Substitutions in an antibody Fv against an archaeal plasmid stabilization protein

The target is a plasmid stabilization protein from Archaea, possibly a single domain of it: MRYNVLISKTARRTLENLQEKDKQRIISKLKELTNNPGKRRTKMNIKKLRDTDPTLYRLRVGDFRVIYAIIGDEVKVTEIMHRGKNYRGY

The starting Fv, with heavy (H:) and light (L:) chains each numbered sequentially, is: VH: EVKLVESGGGLVKPGGSLKLSCTASGITFRIFWMSWVRQIPEKRLEWVASIHYNGIIYYPDSVKGRFTISRDNVRNILYLQMSSLRSEDTALYYCARGKSLDYWGQGTLVTVSS VL: DIVMTQAAFSNPVTLGTSASISCRSTKSLDEIEAIFSMYWYLQKPGQSPQLLIYQLDNRASGVPDRFSSSGSGTDFTLRISRVEAEDVGVYYCAQLLDDLWTFGGGTKLEIK

This is the structural model for those sequences.
Amino acid sequence: MRYNVLISKTARRTLENLQEKDKQRIISKLKELTNNPGKRRTKMNIKKLRDTDPTLYRLRVGDFRVIYAIIGDEVKVTEIMHRGKNYRGY
Amino acid sequence: EVKLVESGGGLVKPGGSLKLSCTASGITFRIFWMSWVRQIPEKRLEWVASIHYNGIIYYPDSVKGRFTISRDNVRNILYLQMSSLRSEDTALYYCARGKSLDYWGQGTLVTVSS
Amino acid sequence: DIVMTQAAFSNPVTLGTSASISCRSTKSLDEIEAIFSMYWYLQKPGQSPQLLIYQLDNRASGVPDRFSSSGSGTDFTLRISRVEAEDVGVYYCAQLLDDLWTFGGGTKLEIK
Repeated sequence: MRYNVLISKTARRTLENLQEKDKQRIISKLKELTNNPGKRRTKMNIKKLRDTDPTLYRLRVGDFRVIYAIIGDEVKVTEIMHRGKNYRGY
Repeated sequence: EVKLVESGGGLVKPGGSLKLSCTASGITFRIFWMSWVRQIPEKRLEWVASIHYNGIIYYPDSVKGRFTISRDNVRNILYLQMSSLRSEDTALYYCARGKSLDYWGQGTLVTVSS
Repeated sequence: DIVMTQAAFSNPVTLGTSASISCRSTKSLDEIEAIFSMYWYLQKPGQSPQLLIYQLDNRASGVPDRFSSSGSGTDFTLRISRVEAEDVGVYYCAQLLDDLWTFGGGTKLEIK
């Protein structure tokens, strides 16, 4: 293993409130962040967000965006947001 | 190559104190969560302390107030200061890396006996 | 406090067959908690513990795909398909919740 994926209380509440299909799809993609979480690739729609401190990344999963930081051996998921929500604040 | 080497174990009387060290090499020590885990002679593993890379510290109730974890990020050394030692603290003490405890040292033996 | 319970010994298995090792927690974990909090370690004879499974069902680096894990609620299982002689040792389940660790008592895998 290279990275532990951690989920904030806020992101956890969002997952718990999703329809089962969306929840399972997001969980599956979060597990893939254990490898190369900062690297864009065809099956992982990852973008490094500009002008954030700490550096944040966004993973797109269907209608949702997963916001996370990479620190040490940890991927810290801070938010899970529905598409169309303005994420310029994060 | 990652190496974690524990030291400082030995024989101590009940009520005594002991300071353990874990020297880390082959990693960027300052960015890792670090932990102490002990193995009681009956083969149980018991978590003892963790220190986050941001300095936040965690203890179980069994050692809280008696043990202090600390780290030196310049020298890459993890410490465990133990005080008010009891016979039930007798164990092999491991240092372990990361939130997943993905690398362990070989341990240092602490014996608390009269 | 949370208690993680494991049988001290597995049922002995023949090389090349499957083994299952069970772990029971006194705390019932919902689906999300289980995914992010469950771990398995192997301690081979004379060695330090090594990570096998992290965050419920992810294999650690170098762990063969014959190791798998599942579970939710209070019940968690490590499965080893095609057991090999090198798999001998004590298997520990562990739980990381609210940044606090709890370990099971360990299960010794026995081979016929």

All structures and effects on binding are computed predictions, not experimental measurements.

The first mutant is H:G98S + L:A60P. H:Gly98 in CDR-H3 grazes target Asp73, and L:Ala60 in CDR-L2 has no consistent target contact. The mutant scores below the starting design, which remains the reference. No reliable binding mode emerges, and the cost cannot be assigned to either substitution.

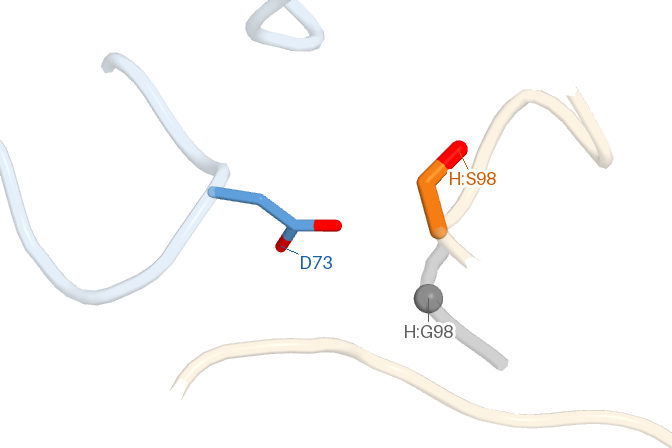
H:G98S beside target Asp73, with the old side chain in gray, the new one in orange and target residues in blue. In every panel, a dashed line is a polar contact in that particular model; the text counts only contacts that most of the models share.

L:E31L replaces a CDR-L1 glutamate that forms a salt bridge with target Lys23 and a hydrogen bond to Gln24, while lying near the like-charged Glu20. It is predicted to weaken binding greatly, and the complex cannot be modelled with confidence. Leucine can make neither polar interaction, which probably outweighs any relief of repulsion.

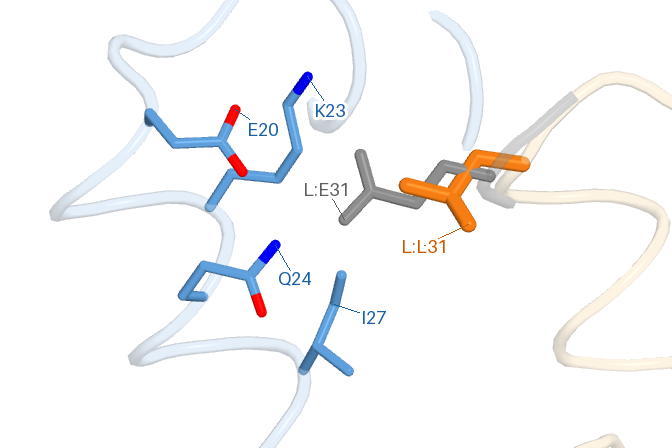
L:E31L with target Glu20, Lys23, Gln24 and Ile27.

The neighboring L:Asp30 pairs with target Arg12 and sits close to Glu16. The L:D30W mutant scores far below the reference, with no dependable placement on the target. A bulky, uncharged indole is probably ill suited to this charged helical surface.

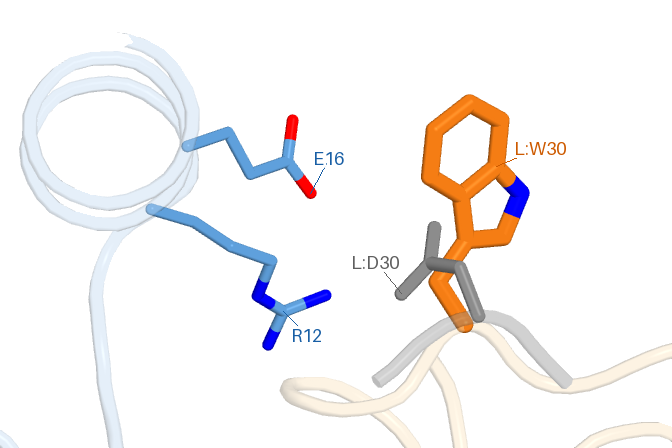
L:D30W with target Arg12 and Glu16.

H:Y53M changes a CDR-H2 tyrosine that lies against target Ile71 and Glu74 and hydrogen-bonds to the latter. Predicted binding weakens sharply, and the geometry of the complex is uncertain. Methionine is hydrophobic but offers neither the flat ring nor the hydroxyl, and either loss may matter.

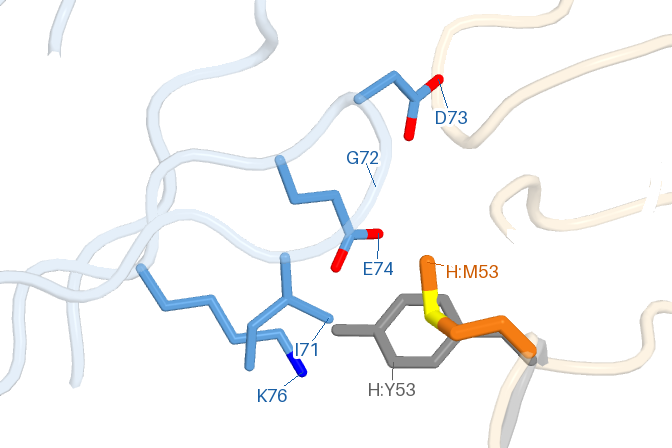
H:Y53M with target Ile71, Gly72, Asp73, Glu74 and Lys76.

In CDR-H3, H:Lys99 rests on target Asn4 and Leu6 and has a backbone hydrogen bond with Asp73. H:K99R is predicted to strengthen binding and becomes the reference. Arginine retains these contacts and also reaches Glu74, packing against it and forming a salt bridge. Nearby, H:Phe32 gains contact with Gly72, and H:Tyr53 a hydrogen bond to Lys76. The longer side chain and its broad guanidinium group probably span the strand surface better than lysine does.

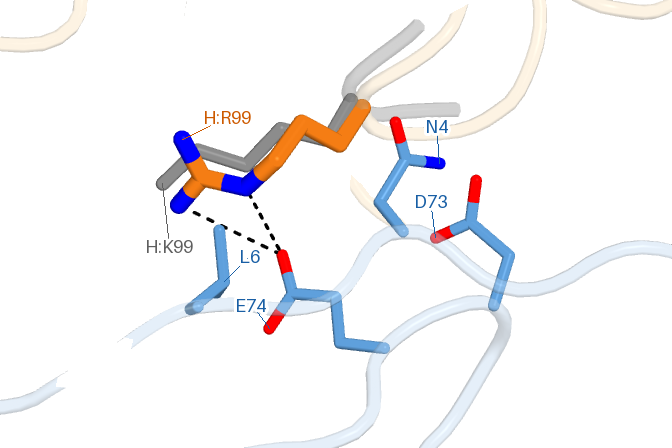
H:K99R with target Asn4, Leu6, Asp73 and Glu74.

H:Y53F removes the hydroxyl from a tyrosine that now hydrogen-bonds to target Glu74 and Lys76 and packs against Ile71 and Glu74. This mutant scores below the reference. Phenylalanine keeps only the Ile71 contact, and L:Gln55 loses its packing against Val5. The hydroxyl therefore appears to contribute something the ring alone cannot.

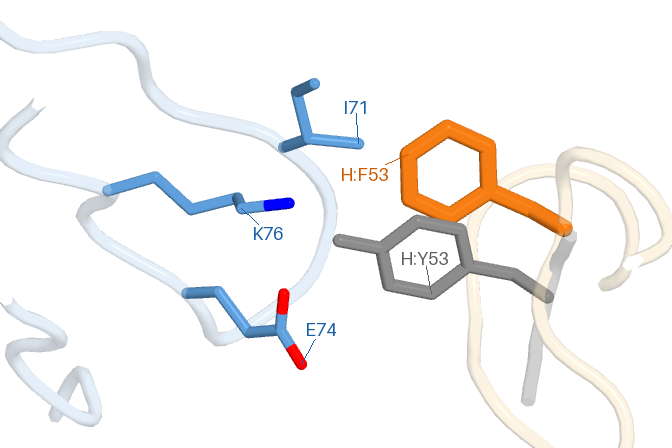
H:Y53F with target Ile71, Glu74 and Lys76.

H:Y53N puts a small polar residue in place of the same tyrosine, with its contacts to target Ile71, Glu74 and Lys76. The substitution is predicted to weaken binding. Asparagine only brushes Ile71, while H:Phe32 loses Gly72 and H:Ser100 loses its hydrogen bond to Asn4. Taken together, the variants suggest that this site suits a ring for packing combined with a polar tip of sufficient reach.

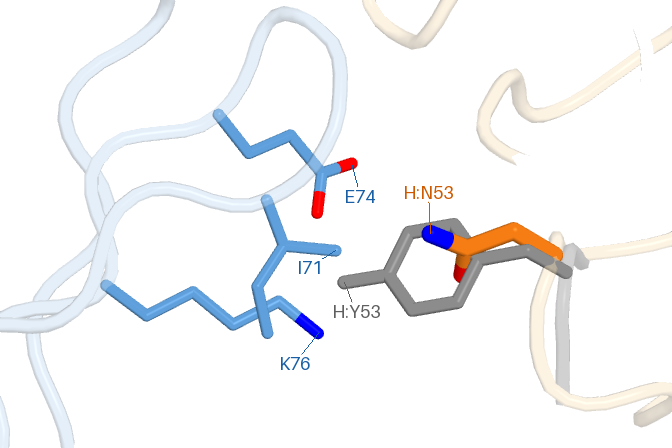
H:Y53N with target Ile71, Glu74 and Lys76.

H:S100Y enlarges the CDR-H3 serine that hydrogen-bonds to target Asn4. The mutant falls far below the reference and yields no trustworthy model of the complex. There may be too little room for an aromatic ring so close to the target's N-terminal strand.

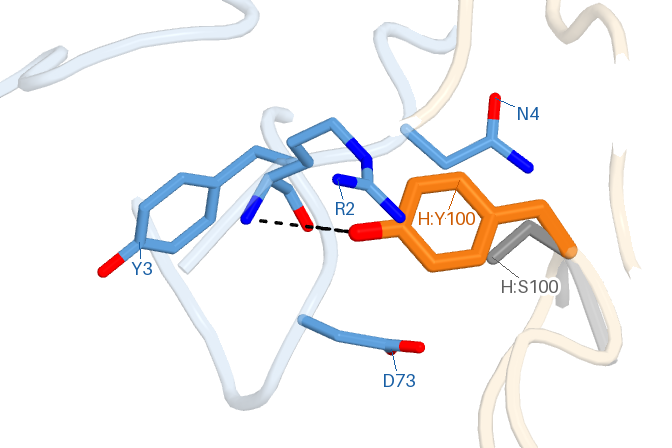
H:S100Y with target Arg2, Tyr3, Asn4 and Asp73.

H:R99Y + H:S100Y replaces both that serine and the arginine contacting target Asn4, Leu6, Asp73 and Glu74. A large weakening of binding is predicted, again without a well-defined complex. Tyrosine at H:99 cannot form the Glu74 salt bridge, but H:S100Y is already very costly alone, so the effect of H:R99Y is unresolved.

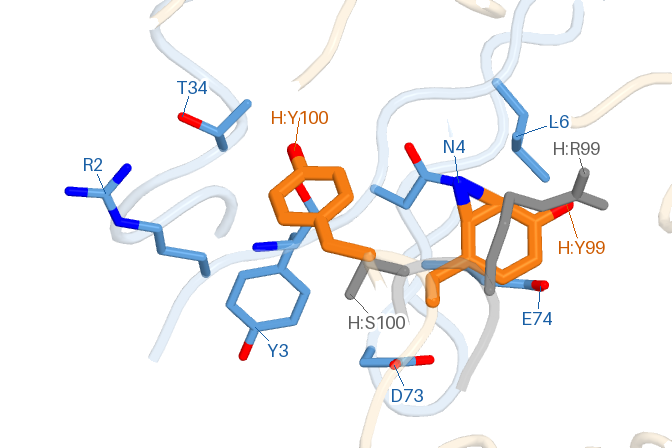
H:R99Y + H:S100Y with target Arg2, Tyr3, Asn4, Leu6, Thr34, Asp73 and Glu74.

L:D30E lengthens the acidic side chain that pairs with target Arg12 near Glu16. It scores about level with the reference and is not retained. Glutamate stays near Glu16 but loses the salt bridge, while L:Arg59 gains a backbone hydrogen bond with Arg2. That gain may compensate, or the bridge may be dispensable, in which case the tryptophan's penalty would reflect its bulk or lack of charge.

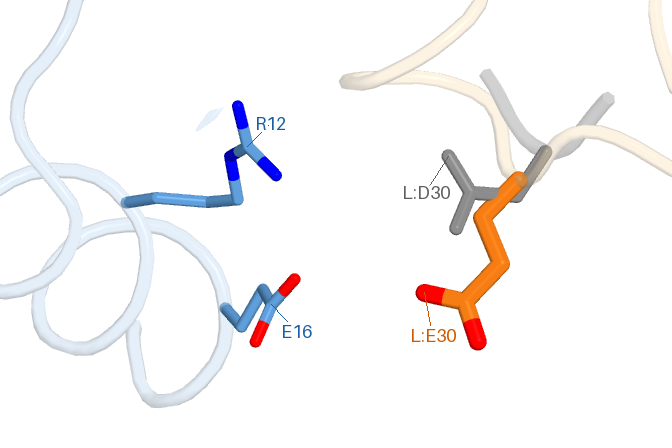
L:D30E with target Arg12 and Glu16.

H:Phe32 in CDR-H1 covers target Met1, Gly72 and Asp73. With H:F32S, the design scores below the reference. Serine makes no lasting target contact, and the hydrogen bonds from H:Ser100 to Asn4 and from L:Tyr54 to Thr34 disappear. The ring probably helps seat the Fv against the target's loops.

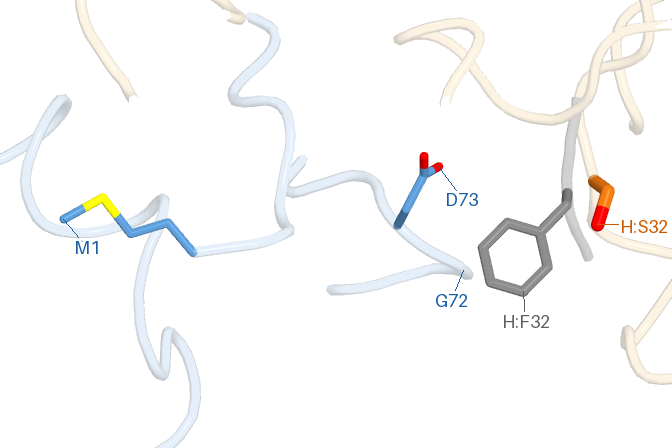
H:F32S with target Met1, Gly72 and Asp73.

H:F32N exchanges the same ring, lying on target Met1, Gly72 and Asp73, for an amide. Binding is predicted to weaken here too. Asparagine also fails to engage the target consistently, which supports a need for a large nonpolar surface at this position.

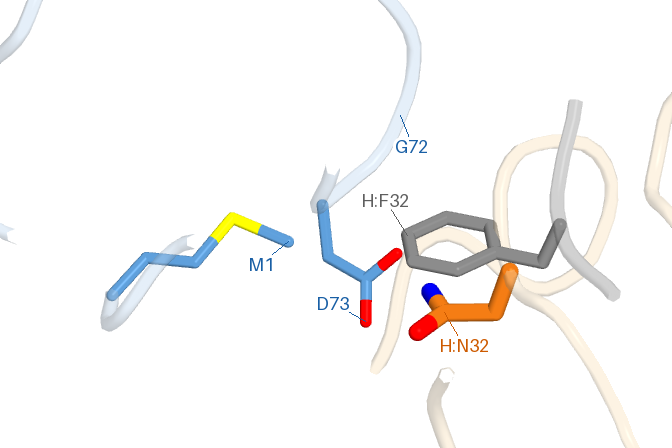
H:F32N with target Met1, Gly72 and Asp73.

L:I35L alters a CDR-L1 isoleucine that contacts target Ile27 and Lys31 in the reference. The mutant scores above the reference and replaces it. Leucine keeps only the Ile27 contact, so the contacts do not explain the gain. Moving the branch away from the backbone may suit the loop better.

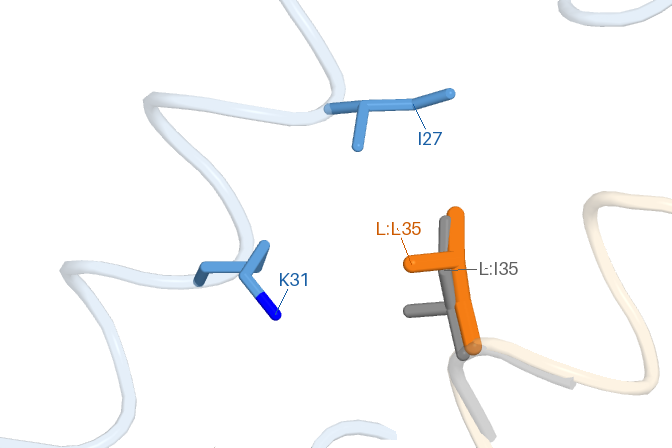
L:I35L with target Ile27 and Lys31.

H:Trp33 in CDR-H1 donates a hydrogen bond to target Glu74. H:W33R is predicted to strengthen binding and is carried forward. Arginine forms a salt bridge with Glu74, while H:Arg99 loses its own bridge and H:Tyr53 loses its contacts with that residue. H:Ile31 gains a backbone-to-backbone hydrogen bond with Gly72, and H:Ser100 now hydrogen-bonds to Asp73, partly through backbone. The benefit may come from this closer fit to the acidic turn as much as from the new charge pair.

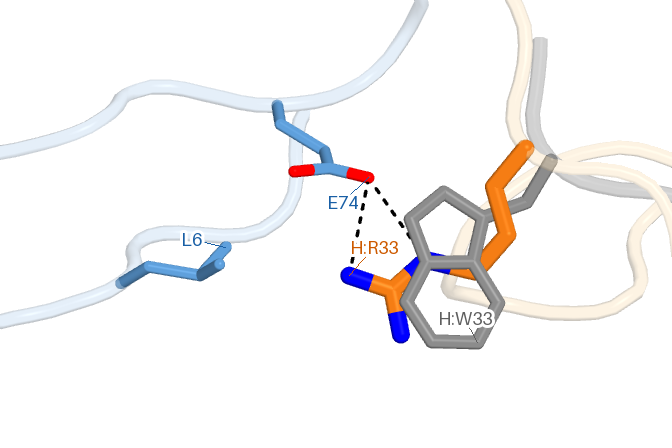
H:W33R with target Leu6 and Glu74.

H:H52S + L:I32L combines changes to a CDR-H2 histidine with no persistent target contact and a CDR-L1 isoleucine now lying against target Arg12 and Ile27. The pair scores above the reference and takes its place. Serine likewise stays clear of the target, leucine keeps the same partners, and the salt bridge from H:Arg33 to Glu74 is lost. These contacts do not account for the improvement, and neither substitution can be credited alone.

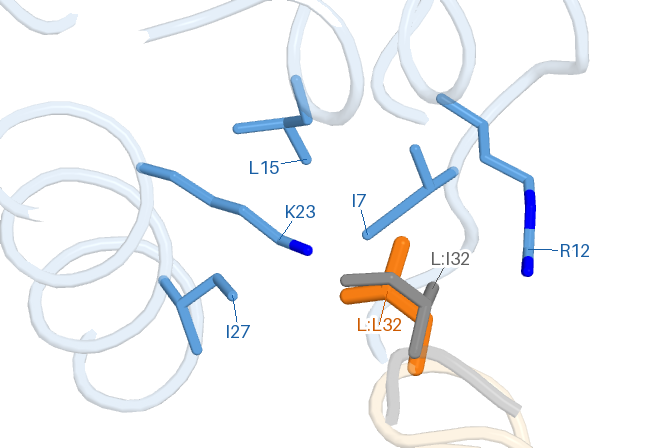
L:I32L with target Ile7, Arg12, Leu15, Lys23 and Ile27.

H:G98Y adds a large side chain at the glycine that makes marginal contact with target Asp73. The mutant scores far below the reference. Tyrosine only skims Glu74, and the backbone hydrogen bonds linking H:Ile31 to Gly72, and H:Arg99 and H:Ser100 to Asp73, are lost. H:Arg33 regains its Glu74 bridge but approaches the like-charged Lys76, to which H:Tyr53 again hydrogen-bonds. The ring probably displaces the target's turn, consistent with the earlier serine-containing mutant also scoring lower.

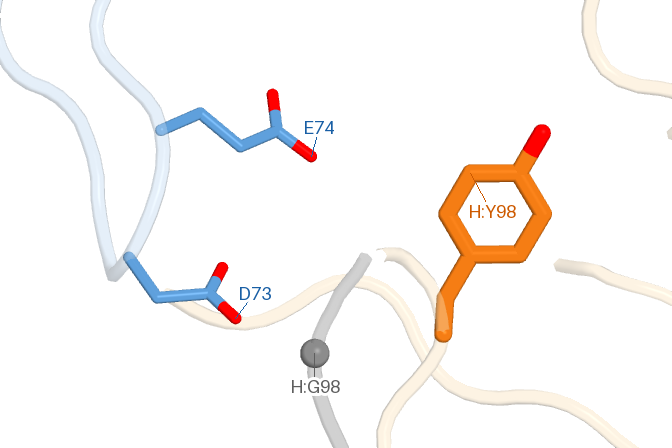
H:G98Y with target Asp73 and Glu74.

The best design carries H:W33R + H:H52S + H:K99R + L:I32L + L:I35L and scores far above the start, with a confidently predicted interface. Its sequence is: VH: EVKLVESGGGLVKPGGSLKLSCTASGITFRIFRMSWVRQIPEKRLEWVASISYNGIIYYPDSVKGRFTISRDNVRNILYLQMSSLRSEDTALYYCARGRSLDYWGQGTLVTVSS VL: DIVMTQAAFSNPVTLGTSASISCRSTKSLDELEALFSMYWYLQKPGQSPQLLIYQLDNRASGVPDRFSSSGSGTDFTLRISRVEAEDVGVYYCAQLLDDLWTFGGGTKLEIK

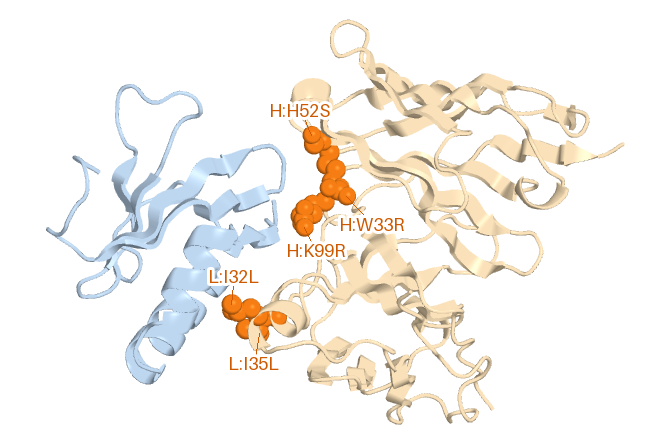
The final complex, with the target in pale blue, the binder in pale orange and side chains that differ from the start as orange spheres.

At the target's Gly72–Glu74 turn, the predictions favor a close heavy-chain fit supported by backbone hydrogen bonds. This involves an aromatic ring at H:32, glycine at H:98, a small polar residue at H:100 and arginine at H:99, lying across Asn4, Leu6 and Glu74. Arginine is also favored at H:33, although neither arginine keeps a salt bridge in the final model. Tyrosine is preferred at H:53, against Ile71, though its alternatives were tested while it still hydrogen-bonded to Glu74.

On the target's helices, the predictions favor acidic residues at L:30, near Arg12, and L:31, near Lys23 and Gln24. Beside them, leucine is favored at L:35, which finally rests on Lys31, and is compatible at L:32, against Arg12 and Ile27. Untested positions complete the modelled interface: L:Phe36 on Val5 and Ile7, L:Tyr39 and L:Gln55 along Asn4 and Val5, L:Tyr54 on Arg2 and Thr34, and L:Asp57 paired with Lys31. The changes to avoid, by these predictions, are bulky rings at H:98, H:100 or L:30, small polar residues at H:32, replacement of H:Tyr53 and a hydrophobic residue at L:31.